User: The target is SixA, a phosphohistidine phosphatase from Sedimenticola, possibly just one domain of it. The binder is a nanobody.

Target sequence: MKIIFIRHAIAEDRTTFAKSGKSDALRPLSEKGIKRMEQSRQGLQRVEPVADYIISSELMRAIQTADLISEVYPEAERKAISQLNPGSNPAKLNKRLAELPPDSTILLIGHEPDLSELISWYTNGSHFNFLQLKRGAACLLEFKGSPEPASAEMIWLLPPRQLRSLGQKK

Starting nanobody: QVQLQESGGGLVQAGGSLRLSCAASGSTSSIFLMGWYRQAPGKQRELVAVILGSLIDYADSVKGRFTISRDNAKNTVYLQMDSLRPEDTAVYYCNAGLRGLSFIEYWGQGTQVTVSS

Co-folded model of the target and the binder:
Amino acid sequence: MKIIFIRHAIAEDRTTFAKSGKSDALRPLSEKGIKRMEQSRQGLQRVEPVADYIISSELMRAIQTADLISEVYPEAERKAISQLNPGSNPAKLNKRLAELPPDSTILLIGHEPDLSELISWYTNGSHFNFLQLKRGAACLLEFKGSPEPASAEMIWLLPPRQLRSLGQKK
Amino acid sequence: QVQLQESGGGLVQAGGSLRLSCAASGSTSSIFLMGWYRQAPGKQRELVAVILGSLIDYADSVKGRFTISRDNAKNTVYLQMDSLRPEDTAVYYCNAGLRGLSFIEYWGQGTQVTVSS
Repeated sequence: MKIIFIRHAIAEDRTTFAKSGKSDALRPLSEKGIKRMEQSRQGLQRVEPVADYIISSELMRAIQTADLISEVYPEAERKAISQLNPGSNPAKLNKRLAELPPDSTILLIGHEPDLSELISWYTNGSHFNFLQLKRGAACLLEFKGSPEPASAEMIWLLPPRQLRSLGQKK
Repeated sequence: QVQLQESGGGLVQAGGSLRLSCAASGSTSSIFLMGWYRQAPGKQRELVAVILGSLIDYADSVKGRFTISRDNAKNTVYLQMDSLRPEDTAVYYCNAGLRGLSFIEYWGQGTQVTVSS
């Protein structure tokens, strides 16, 4: 199984959005975040041409990021799940992913620090972060079969600028 | 186009209960979230509760007293209000938001809740 961990794109400023009186869960992508993700999704498709599933948290900024990415993977099944919401239990997410075909390519759109903790857990069985994902960054882990803790190989980590650069090449 | 219709407001004594309902009609298939806001006289409108998929968020002032729920088959959101206080007196507005890159949301006309001491 291949799992690409993607941090949601740049959202609106938290302090400015708070003036609306709405829940932070509704805080959307900024115009800059939309534009940069439109460039990054092209680079992502070039390094990983096929995706079977695109799964996000239920927060607006993750939903919008995943919906933008889904436009370049029209055959991928699109879902939103609570197991990617901030503070979720990694074991519950793993149970959900283990139900998918073991040869699937899966894109997961979520939040920091949860994604970095998942990457540590899948690579070495630890919850100590050894990396941090920038907004719009992606990291590919590869499993021999269904996902298990301490069983993944890290194949690549691409910061958002490098993804955008790859997307602009003709 | 989405229309929202609130019901269930009224006058109640402190410590009492009310249940608000909000039915959505029109082009409801793209409704992504539903929620409740309130506005007391001379105050800004404030969040009460929002439901978005399995995610529920409450204002701190209502946690443990109010419960939001949603019936997707009826496109209806409910607010169960228990242990009501005079400071809960406000016009309560139903809200619905659409999935997409734009901030598209709809509001009901509001329903008055008055809590007497």

Where is the site?

Model: The nanobody's CDR2 lies near target Ser23, Ala25 and Glu58, and its CDR3 against the helix bearing Ile63, Gln64 and Asp67. Every structure and binding effect here is computed, not measured. Numbering is sequential along each chain, and each mutant is compared with the reference, the best design so far.

User: What does binder Gly53 to Val do? This CDR2 glycine only grazes target Glu58.

Model: It brings a large predicted gain and becomes the reference. Val53 packs against Glu58, and binder Leu55 adds a backbone hydrogen bond to that glutamate. The valine probably fills a gap and steadies the loop.

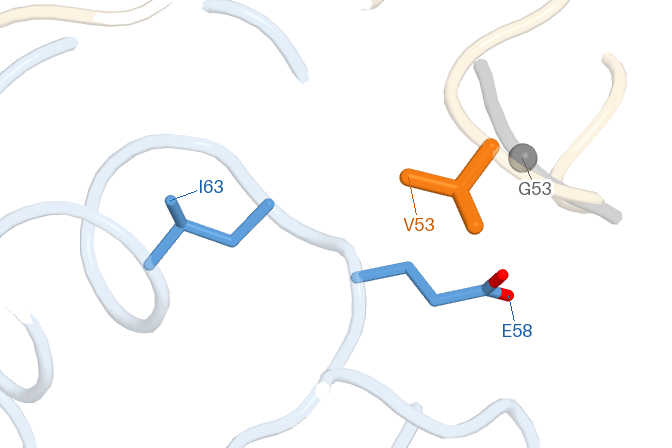
Gly53 to Val near target Glu58 and Ile63, with the old side chain gray, the new orange and target residues blue. Only one of the repeated predictions is pictured each time, with dashes for its possible hydrogen bonds; the text counts only contacts that most of the models share.

User: And Val53 to Phe with Leu101 to Arg? In CDR3, Leu101 contacts target Ile34, Gln64 and Leu68.

Model: That mutant is inferior by the score. Phe53 reaches target Ile63 and Ala80, while Arg101 forms salt bridges with Glu38 and Glu71 but approaches Arg41. Repulsion or lost hydrophobic packing may outweigh the additions.

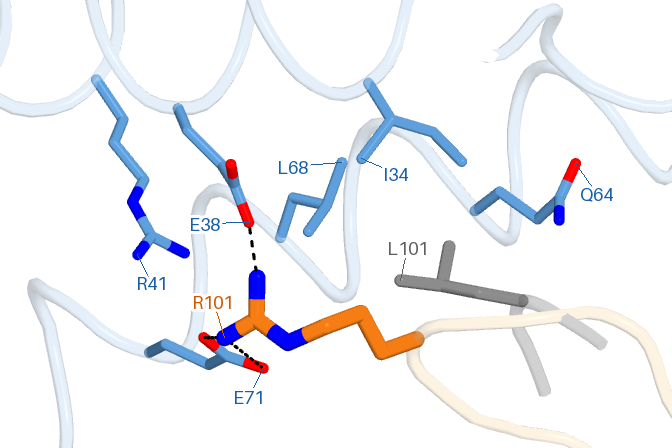
Leu101 to Arg among target Ile34, Glu38, Arg41, Leu68 and Glu71.

User: What about Gly97 to Arg, Arg99 to Tyr and Phe103 to Trp, in CDR3? Gly97 has no steady contact, Arg99 pairs with target Asp67 near Arg78, and Phe103 touches Met60.

Model: A predicted gain makes this the reference. The pose shifts: Arg97 rests on target Met60, Tyr99 on Ile63, Arg78 and Ala80, and Trp103 on Ile34, Gln64 and Leu68. Binder Gly100 and Ser102 hydrogen-bond to Asp67. Less repulsion and better packing are plausible causes, though no substitution earns the credit alone.

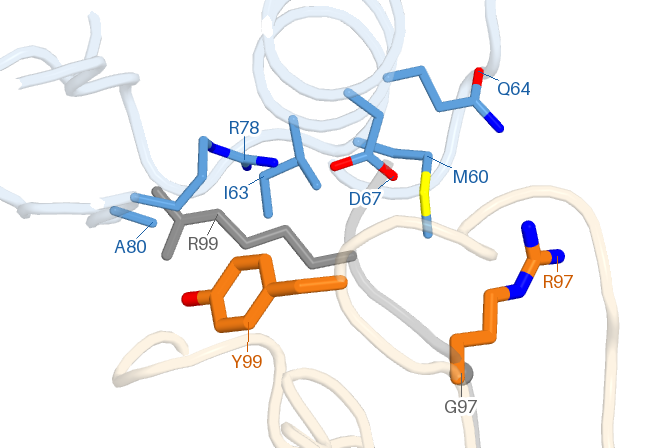
Arg99 to Tyr and Gly97 to Arg near target Met60, Ile63 and Arg78, with the old binder laid onto the new pose.

User: Next come Asp57 to Ser, Arg97 to Glu and Trp103 to Glu. Asp57 hydrogen-bonds to target Ser23, Arg97 meets Met60, and Trp103 covers Ile34 and Leu68.

Model: The predicted loss is large, and the binder has no reliable placement. Glutamates probably suit those hydrophobic surfaces poorly, particularly with target Asp67 nearby.

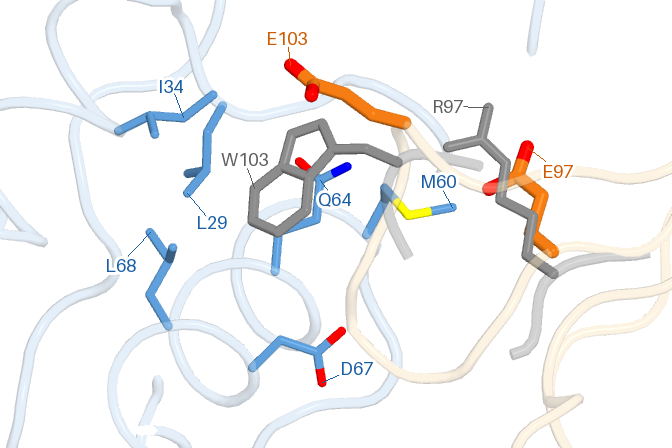
Trp103 to Glu and Arg97 to Glu near target Ile34, Met60 and Leu68, with the mutant laid onto the earlier pose.

User: How do Ser54 to Phe, Leu55 to Glu and Asp57 to Gln fare? Ser54 hydrogen-bonds to target Glu58, Leu55 packs on it, and Asp57 holds Ser23.

Model: They are far inferior by the score. Phe54 lies against target Ala25, Glu58 and Leu59, while Glu55 and Gln57 hydrogen-bond to Ser23. Giving up the serine's bonds and bringing negative charge near Glu58 could both hurt.

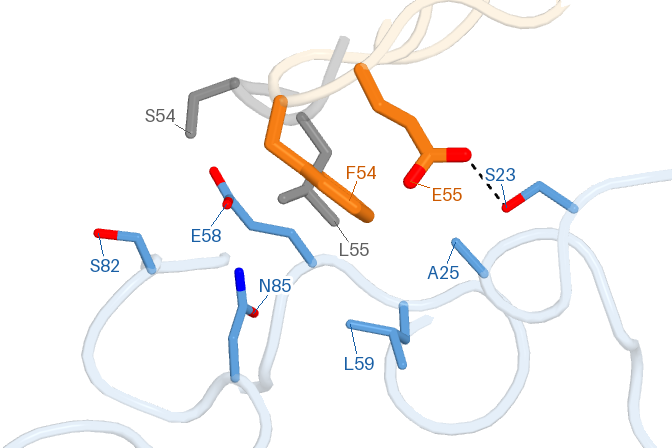
Ser54 to Phe and Leu55 to Glu near target Ser23, Ala25 and Glu58.

User: Suppose we make Val50 to Trp, Leu52 to Tyr and Leu101 to Tyr? Val50 brushes target Leu26, Leu52 contacts Ala25 and Glu58, and Leu101 now skims Asp67.

Model: The result is a large predicted loss. Trp50 packs on target Leu26, but Tyr52 lacks the Ala25 contact and Tyr101 stays peripheral. The rings may crowd CDR2, since its Val53 and Asp57 also lose packing.

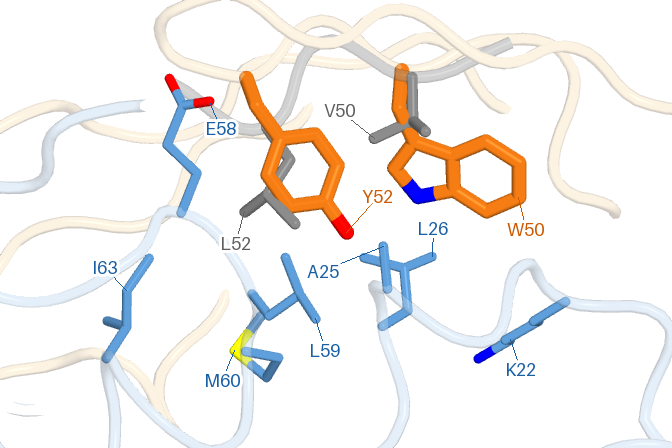
Leu52 to Tyr and Val50 to Trp near target Ala25, Leu26 and Glu58.

User: And Val53 to Asn with Tyr99 to Trp? Val53 touches target Glu58 and Ala80; Tyr99 touches Ile63, Arg78 and Ala80.

Model: By the score, this pair is inferior. Trp99 keeps the same partners, and Asn53 hydrogen-bonds to target Glu58 and the Ala80 backbone. Those bonds may not offset binder Leu52 slipping off Ala25 and Glu58.

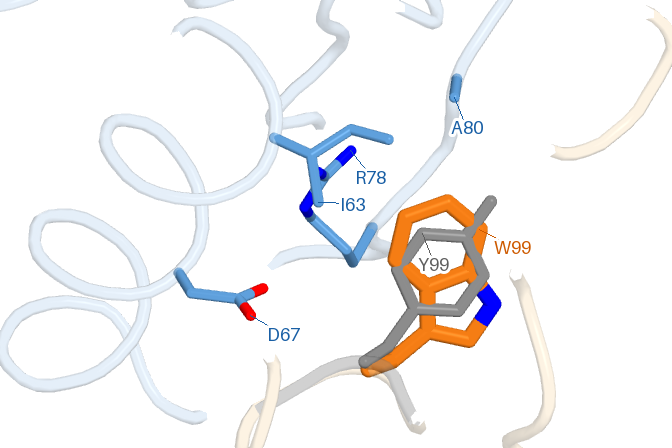
Tyr99 to Trp beside target Ile63, Arg78 and Ala80.

User: What of Ser54 to Gly, Tyr99 to Leu and Ser102 to Asp? The serines hydrogen-bond to target Glu58 and Asp67 respectively, and Tyr99 lies against Arg78.

Model: A large predicted loss follows, with the pose left uncertain. Both serine hydroxyls and the ring are gone, and Asp102 would probably repel target Asp67.

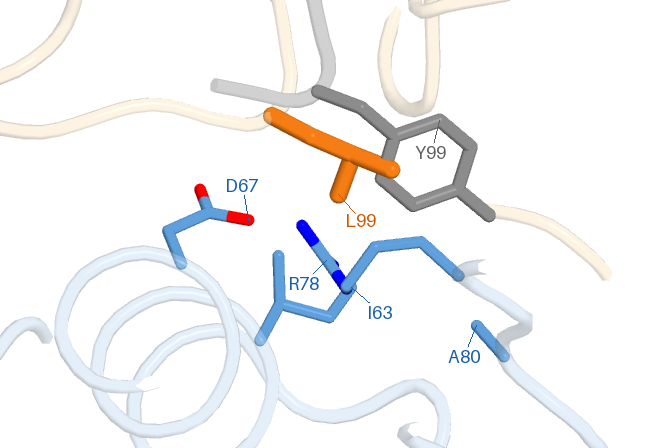
Tyr99 to Leu near target Ile63, Asp67, Arg78 and Ala80.

User: Now Phe32 to Val and Leu52 to Ile? Phe32, in CDR1, contacts target Met60 and Ile63, and Leu52 contacts Ala25 and Glu58.

Model: This mutant is superior by the score and becomes the reference. Val32 retains target Ile63, and Ile52 keeps both partners. Framework Leu47 gains target Ser23 and Leu26, while Tyr99 leaves Ile63 and lies along Arg78, Lys79 and Ala80, hydrogen-bonding to the Ala80 backbone. The compact, branched side chains may let the binder settle better.

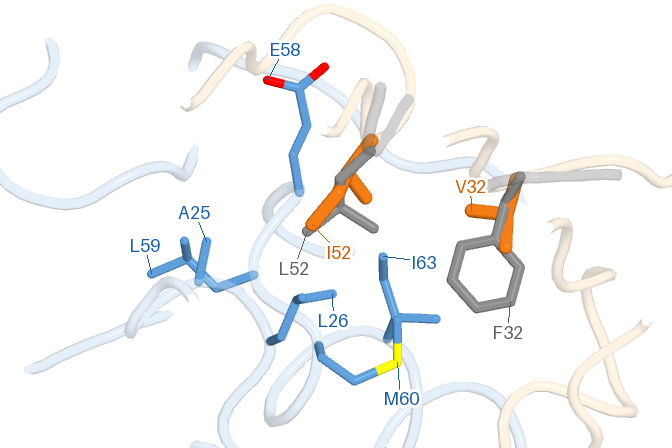
Leu52 to Ile and Phe32 to Val near target Ala25, Glu58, Met60 and Ile63.

User: What does Tyr99 to Arg do alone, given the tyrosine's contacts with that target strand?

Model: It causes a large predicted loss. Arg99 touches target Asp67 and Arg78 but lacks the bond to Ala80. Like charges side by side probably add to the cost.

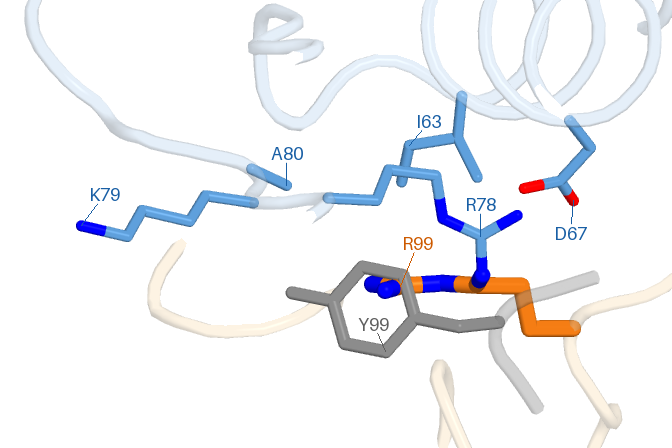
Tyr99 to Arg near target Asp67, Arg78 and Ala80.

User: And Tyr99 to Ala, at the same strand contact?

Model: It too is far inferior by the score. Ala99 merely grazes target Asp67. With no charge introduced, this suggests that the tyrosine's packing and hydrogen bond matter in themselves.

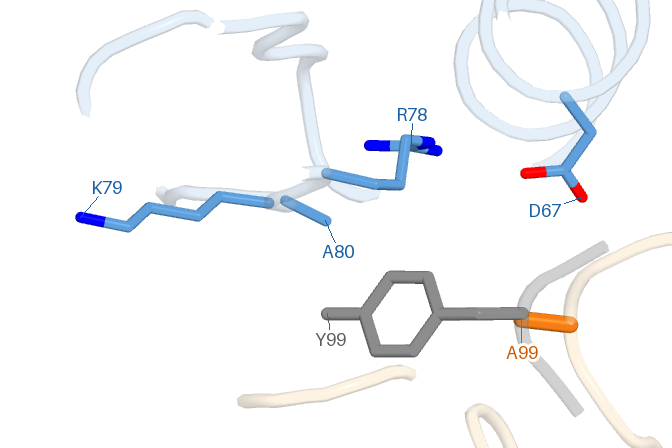
Tyr99 to Ala near target Arg78, Lys79 and Ala80.

User: How about Gly100 to Ala? The glycine's backbone hydrogen-bonds to target Asp67.

Model: One methyl group brings a large predicted loss. The backbone bond moves to target Gln64, Arg97 leaves Met60, and Tyr99 leaves Arg78. The loop probably needs glycine's small size or backbone freedom.

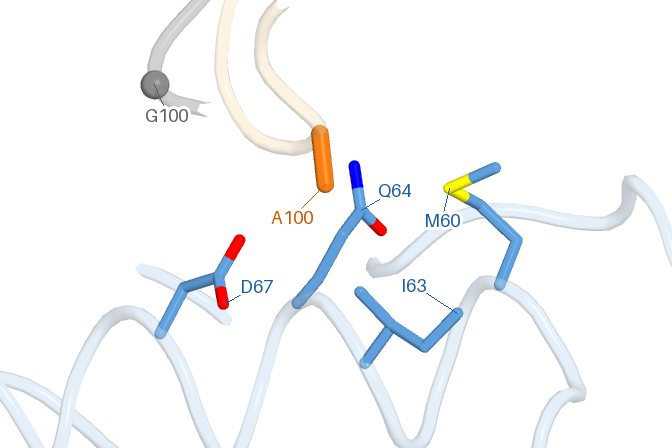
Gly100 to Ala near target Gln64 and Asp67, with the old binder laid onto the new pose.

User: Consider Ile52 to Met, Tyr99 to Ile and Leu101 to Thr. Ile52 contacts target Ala25 and Glu58, Tyr99 holds the strand, and Leu101 skims Asp67.

Model: The score marks this mutant as far inferior. The new side chains keep their neighbors, but Ile99 cannot make the hydrogen bond to target Ala80, and binder Leu55 loses its packing on Ala25 and Glu58. Either could contribute.

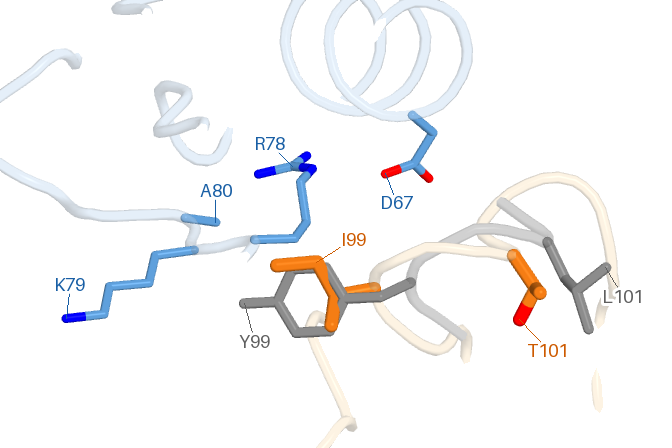
Tyr99 to Ile and Leu101 to Thr near target Asp67, Arg78 and Ala80.

User: What happens with Asp57 to Gln plus Tyr99 to Arg? Asp57 bonds to target Ser23, and Tyr99 to Ala80.

Model: The predicted loss is large. Gln57 keeps target Ser23 and adds Ala25, while Arg99 forms a salt bridge with Asp67 but sits near Arg78. The arginine likely suffices to explain this, given its effect alone.

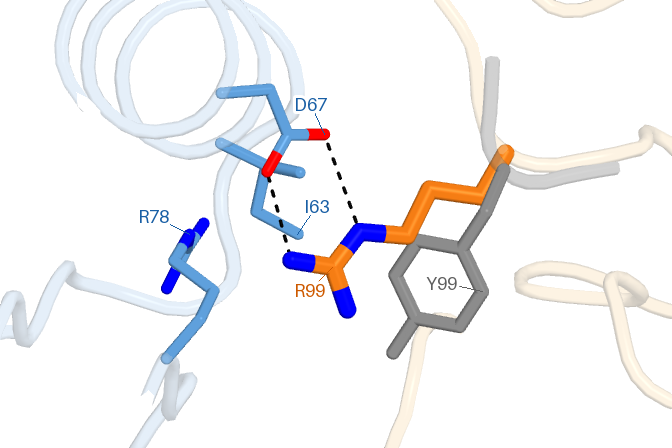
Tyr99 to Arg near target Asp67 and Arg78, with the old binder laid onto the new pose.

User: And Leu98 to Tyr? The leucine hardly reaches target Asp67.

Model: The score is essentially unchanged, so the reference stays. Tyr98 is just as marginal, suggesting that this side chain sits outside the main interface.

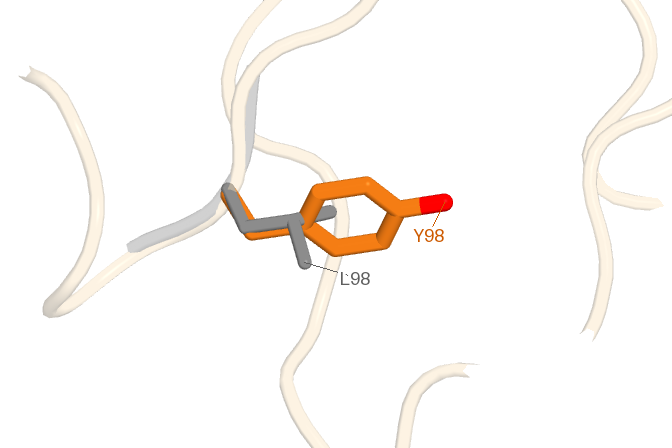
Leu98 to Tyr, with no target residue close enough to draw.

User: What about Ile31 to Val, Val53 to Asn and Trp103 to Thr? Ile31 has no steady contact, Val53 meets target Glu58, and Trp103 covers Ile34, Gln64 and Leu68.

Model: Together they give a predicted loss. Val31 stays clear, Asn53 hydrogen-bonds to the target's Ala80 backbone, and Thr103 only brushes Gln64. Uncovering the hydrophobic patch is a likely cost, though Asn53 may share the blame.

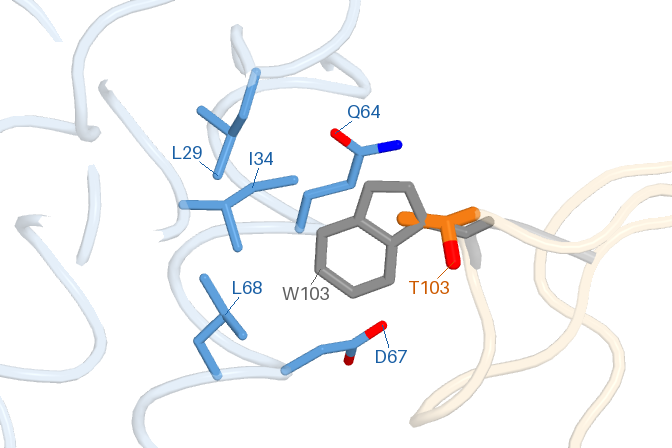
Trp103 to Thr near target Ile34, Gln64 and Leu68.

User: Which design is best overall?

Model: It carries Phe32 to Val, Leu52 to Ile, Gly53 to Val, Gly97 to Arg, Arg99 to Tyr and Phe103 to Trp. It is far superior to the start by the score, with a confidently modelled interface.

Final nanobody: QVQLQESGGGLVQAGGSLRLSCAASGSTSSIVLMGWYRQAPGKQRELVAVIIVSLIDYADSVKGRFTISRDNAKNTVYLQMDSLRPEDTAVYYCNARLYGLSWIEYWGQGTQVTVSS

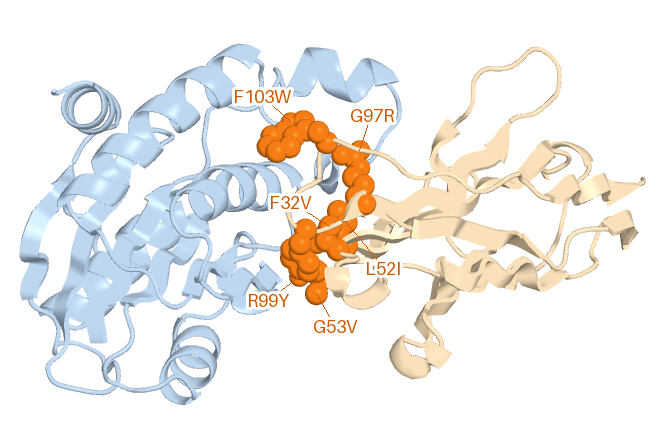
The final complex, with the target pale blue, the binder pale orange and side chains that differ from the start as orange spheres.

User: So what does this target want from a binder?

Model: The predictions favor Tyr99 along the target's Arg78 to Ala80 strand, Gly100 at Asp67, and Val53 against Glu58, each supported by single substitutions. Combined mutants suggest keeping Trp103 over target Ile34 and Leu68, Arg97 on Met60, compact hydrophobic side chains at binder positions 32 and 52, and serines at 54 and 102 to hydrogen-bond with Glu58 and Asp67.

They disfavor positive charge beside target Arg78 and even a methyl at binder position 100. Less certainly, they disfavor bulky rings in CDR2 and acidic side chains facing the target's acidic or hydrophobic patches.